Designing a minibinder against GTP-dependent dephospho-CoA kinase

The target, GTP-dependent dephospho-CoA kinase from Methanocella arvoryzae: MIYKLTPALRDDLKTPFGTLYPGKGESCLAKVVKALDKPPKIISIGDVTTFYLIKAGVVPDMCLVDDQTMRLPVDHEVRKGTSHHTFKELRVSNPAGVVTQALMDLIKDNMSSTEPVRIFVDGEEDLAVIPACLYAPIGSAVIYGQPNEGVVVVRVTEEKRKETKALLDKMERVDE

The 70-residue starting binder: MSLEEKVRRLRELARGDPYLTRFLNVIVAKGKAAKYARLIDRMLADPEARREHSEWLREYPAFFEANARL

The site includes the target's Val33 to Pro39 region, Ile54 to Asp61 region, Ser83 to Thr86 and Thr114 to Pro116. All structures and outcomes here are computed, with no experimental check. Residues below are the binder's unless assigned to the target.

1. How do N25D, L39I, A49G and A62G compare with the starting design? Prediction: About level, so the start remains the current lead. In helix 5, Gly62 lacks the methyl group that rested on target Ala56, while Ile39 in helix 3 gains a backbone hydrogen bond to target Thr86. These changes may offset each other. Positions 25 and 49 make no lasting contact.

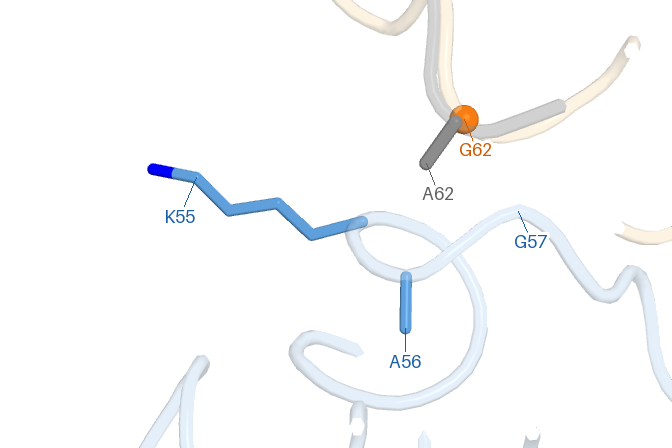
A62G beside target Lys55, Ala56 and Gly57, with the old side chain gray, the new orange and target residues blue. These views use one predicted model apiece and draw its polar contacts as dashes; the description keeps to bonds found in a majority of the models.

2. What follows from R38H, A49L, A66T and A68E? Prediction: A slight gain, and this candidate becomes the current lead. Leu49 in helix 4 reaches target His85, and Thr66 in helix 5 adds a hydrogen bond to the backbone of target Ala56, plausibly through its hydroxyl. Together these may outweigh losing Arg38's salt bridge to target Glu115 and His53's contact with target His84. Position 68 stays off the interface.

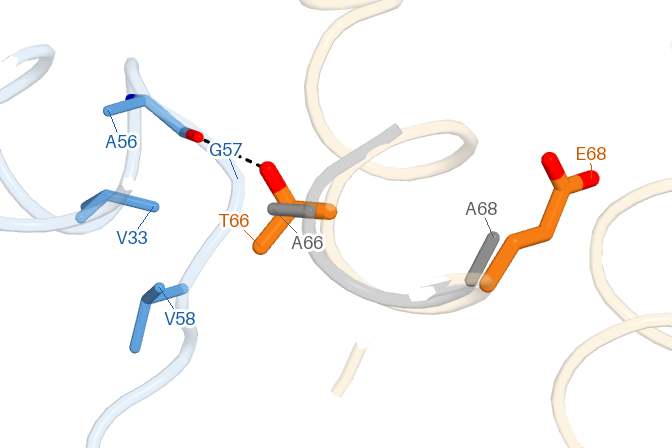
A66T and A68E, with target Val33, Ala56, Gly57 and Val58.

3. Where do A34D, H38A, R69A and L70A leave the design? Prediction: Far behind, with no reliable placement on the target. Alanine cannot reproduce Arg69's side-chain hydrogen bonds to the backbone of target Val33 and Leu36, and offers less surface than the terminal Leu70 laid against target Leu36 and Lys38. Asp34 might also repel target Glu115.

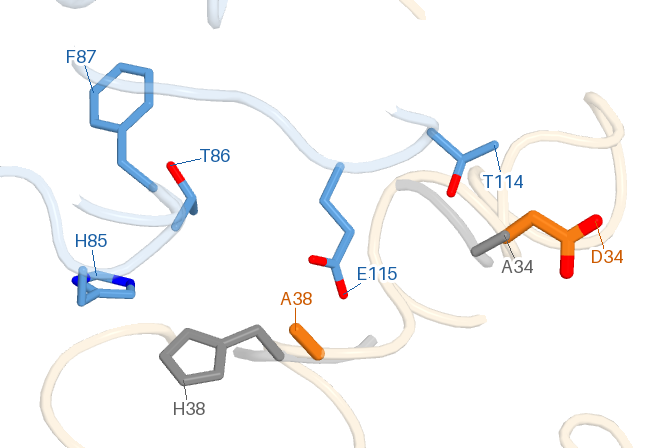
H38A and A34D, with target His85, Thr86, Thr114 and Glu115.

4. How does a candidate with K35H, F63H and R69D fare? Prediction: A large loss, and its binding position is uncertain. Lys35 in helix 3 had formed a salt bridge with target Asp61 and a hydrogen bond to the backbone of target Val59. Shorter, mostly neutral histidine probably cannot do both, and Asp69 lacks arginine's hydrogen-bond donors.

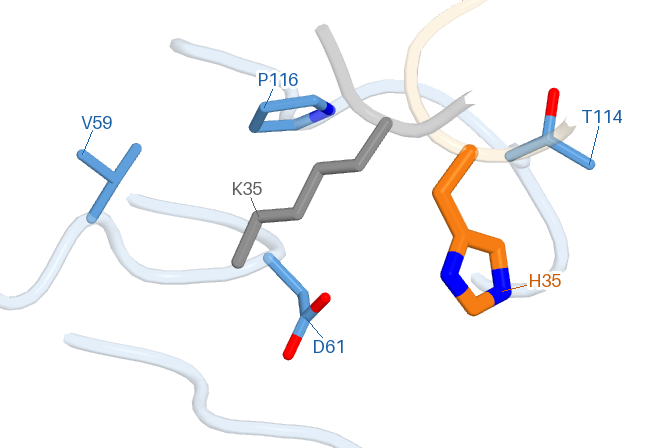
K35H, with target Val59, Asp61 and Pro116.

5. What about A37R, E52T and R69W? Prediction: The candidate comes out far behind, without a dependable pose. Ala37 and Glu52 had only grazed the target, so losing Arg69's bonds to the target backbone is a plausible cause, though the bulk of Arg37 could also interfere.

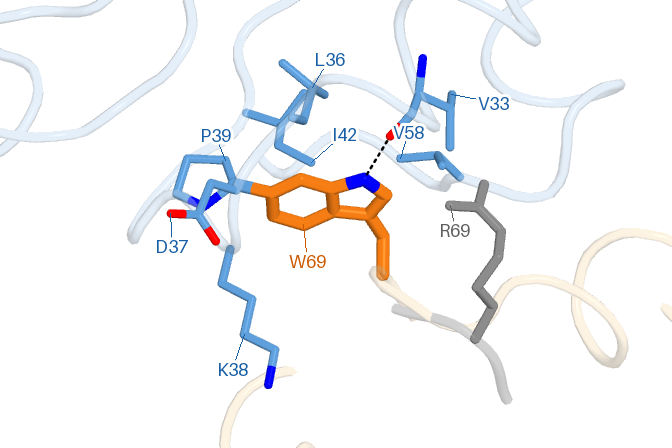
R69W, with the earlier binder overlaid on the new pose near target Val33, Leu36 and Lys38.

6. What is the effect of K30N, A45R and Y60H? Prediction: A gain, and all three carry forward. In the loop before helix 5, His60 lies against target Ile54, whereas tyrosine lay against target Lys55. The smaller ring may fit better, but Asn30 and Arg45 could contribute indirectly despite making no stable contact.

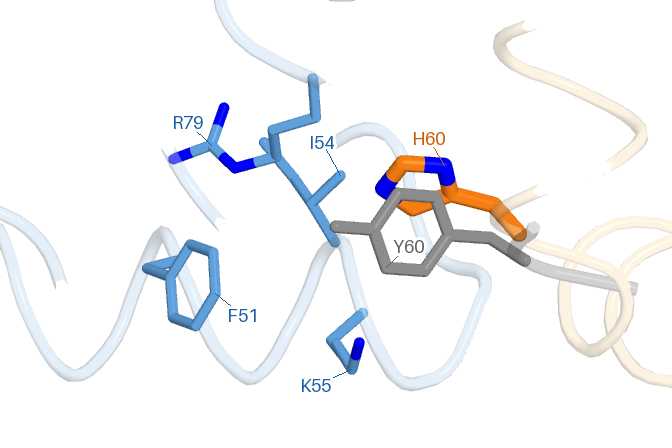
Y60H, with target Phe51, Ile54 and Lys55.

7. How do K35R, A62N and T66I perform together? Prediction: They fall far behind the current lead, leaving the binder's placement unresolved. Isoleucine has no hydroxyl to offer the backbone of target Ala56. Arg35 keeps the positive charge, but its broader tip may fit poorly between target Val59, Asp61 and Pro116.

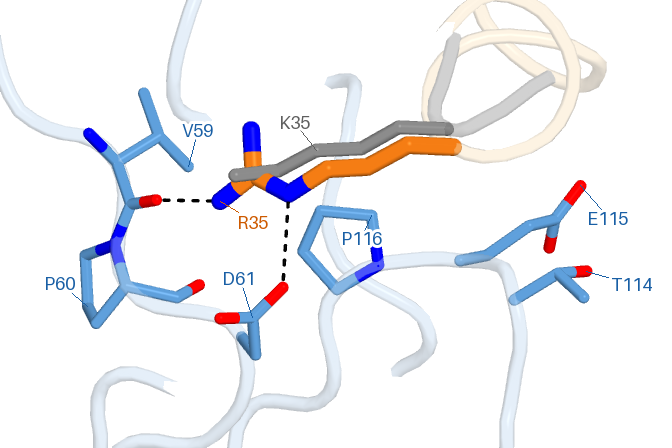
K35R, with target Val59, Asp61 and Pro116.

8. What happens with M43L, A62G, E65D and T66I? Prediction: The loss is large. Ile66 trades the hydrogen bond to target Ala56 for nonpolar contact with target Val33 and Val58, and Gly62 hardly reaches the surface. Asn67 and Arg69 lose their bonds to the backbone of target Gly57 and Leu36, respectively. Hydrophobic packing seems a poor replacement for helix 5's polar contacts. Positions 43 and 65 remain outside the interface.

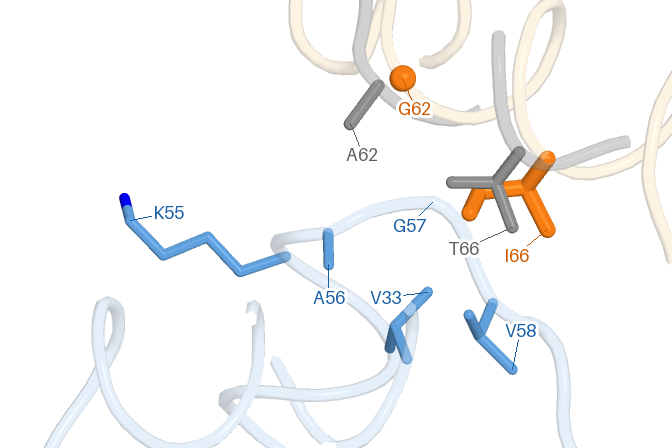
T66I and A62G, with target Val33, Ala56, Gly57 and Val58.

9. Where does a candidate with K35R, E65G and T66L land? Prediction: Far behind, with no trustworthy pose. It replaces both Lys35, the partner of target Asp61, and Thr66, the partner of target Ala56, and either could explain the result. Glu65 had no regular contact, but glycine may loosen helix 5.

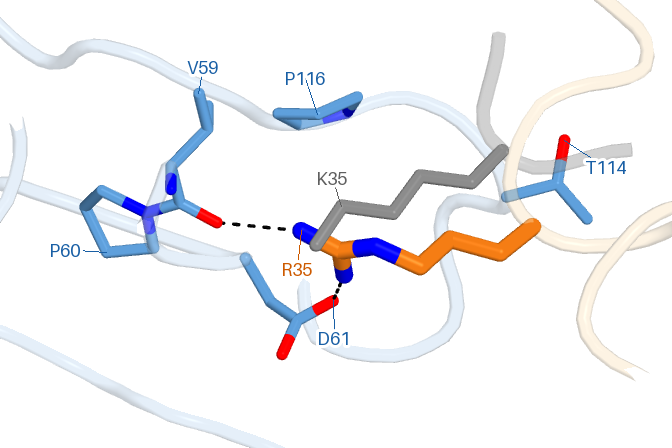
K35R, with target Val59, Pro60 and Asp61.

10. What do K35H, F63S, N67H and L70Q bring? Prediction: A large loss, and the binder cannot be placed with confidence. The Lys35 salt bridge is probably gone, and Asn67's bond to target Gly57 is at risk. Polar side chains also replace Phe63 and Leu70, which had covered the target's nonpolar Val59 and Leu36.

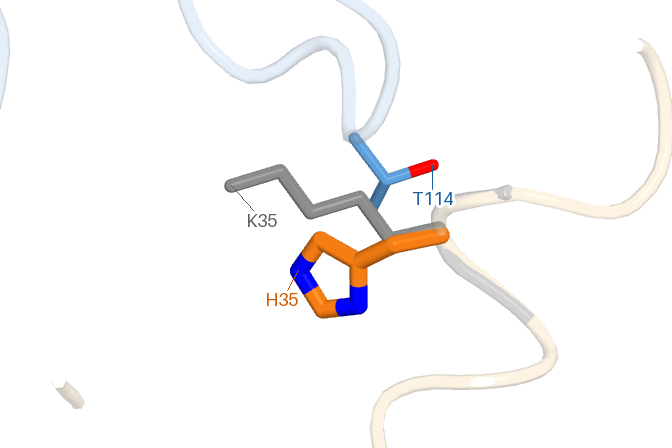
K35H, with the earlier binder overlaid on the new pose and target Thr114 drawn.

11. How does the design respond to L49A, T66L and R69A? Prediction: It drops far behind, and its pose is in doubt. Leu49 had leaned on target His85, while Thr66 and Arg69 bonded to the target backbone. Giving up contacts on both helices 4 and 5 may be too costly.

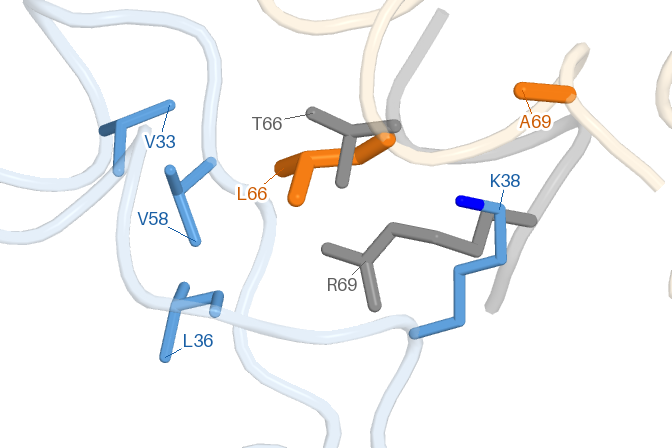
T66L and R69A, with the earlier binder overlaid on the new pose near target Val33, Leu36 and Val58.

12. What comes of A14V, R15Q, S54A and A62N? Prediction: This candidate edges ahead and becomes the current lead. Asn62 keeps the contact with target Ala56 and adds a hydrogen bond to the backbone of target Lys55, a role that suits an amide. Glu52 also settles against target His85. The other substitutions lie off the interface, so Asn62 is the likeliest contributor, though it is not tested alone.

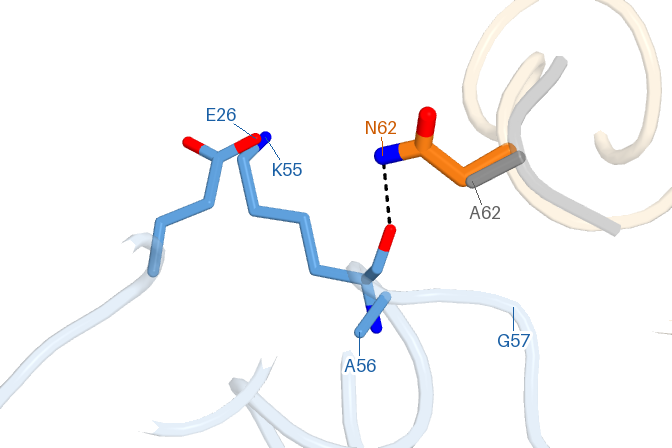
A62N, with target Glu26, Lys55 and Ala56.

13. How do R22E, H38R, H60Y and N62A measure up? Prediction: A large loss. Arg38 regains its salt bridge with target Glu115 but sits near the like charge of target Lys88. Tyr60 shifts from target Ile54 to Lys55, and hydrogen bonds from positions 62 and 67 to the target backbone disappear. These costs may outweigh new contacts, including His53's bond to target His84. Position 22 makes no lasting contact.

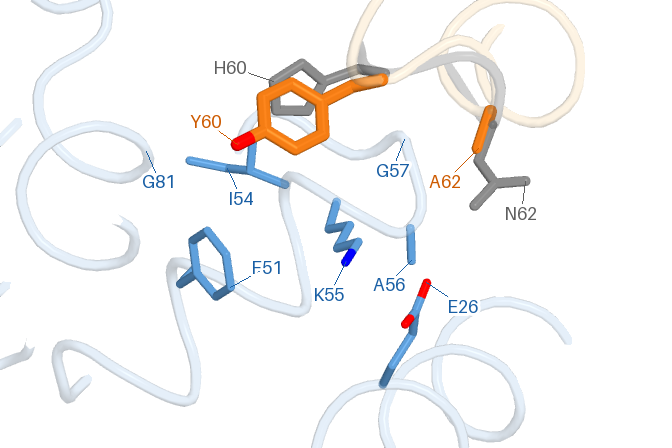
N62A and H60Y, with target Ile54, Lys55, Ala56 and Gly57.

14. What results from K35R, W56Q, T66F and R69W? Prediction: The candidate trails by a wide margin and has no convincing pose. Glutamine lacks the broad ring that Trp56, in helix 4, set against target Ile54 and His84. The polar contacts of Lys35 and Thr66 are probably disturbed too, whereas Arg69 only brushes the target in the current lead.

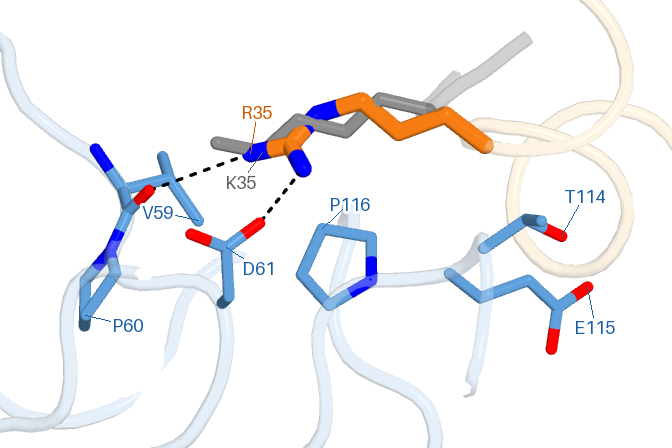
K35R, with target Val59, Asp61, Glu115 and Pro116.

Candidate 12 is the best overall, far ahead of the start in the prediction, with moderate confidence in its modelled interface. It carries A14V, R15Q, K30N, R38H, A45R, A49L, S54A, Y60H, A62N, A66T and A68E.

Its sequence: MSLEEKVRRLRELVQGDPYLTRFLNVIVANGKAAKYAHLIDRMLRDPELRREHAEWLREHPNFFETNERL

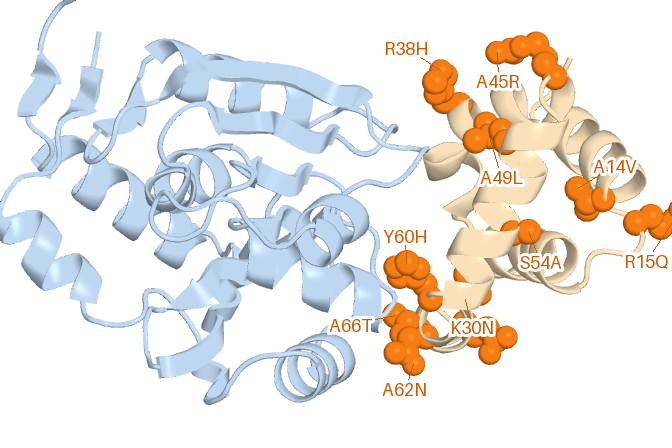
The final complex, with the target pale blue, the binder pale orange and side chains that differ from the start as orange spheres.

The predictions favor compact polar side chains along helix 5, where Asn62, Thr66 and Asn67 bond to the backbone of target Lys55 to Gly57, and lysine at 35 to pair with target Asp61. Around them, they favor rings and nonpolar side chains: Leu39 and Leu49 on target His85, Trp56 and His60 on target Ile54, Phe63 on target Val59, and Leu70 on target Leu36.

They disfavor replacing Lys35, even with arginine, putting a large hydrophobic residue at 66, or replacing Arg69, although its faint final contacts do not explain that sensitivity. Each of these substitutions comes bundled with others, so the cautions rest on recurring patterns.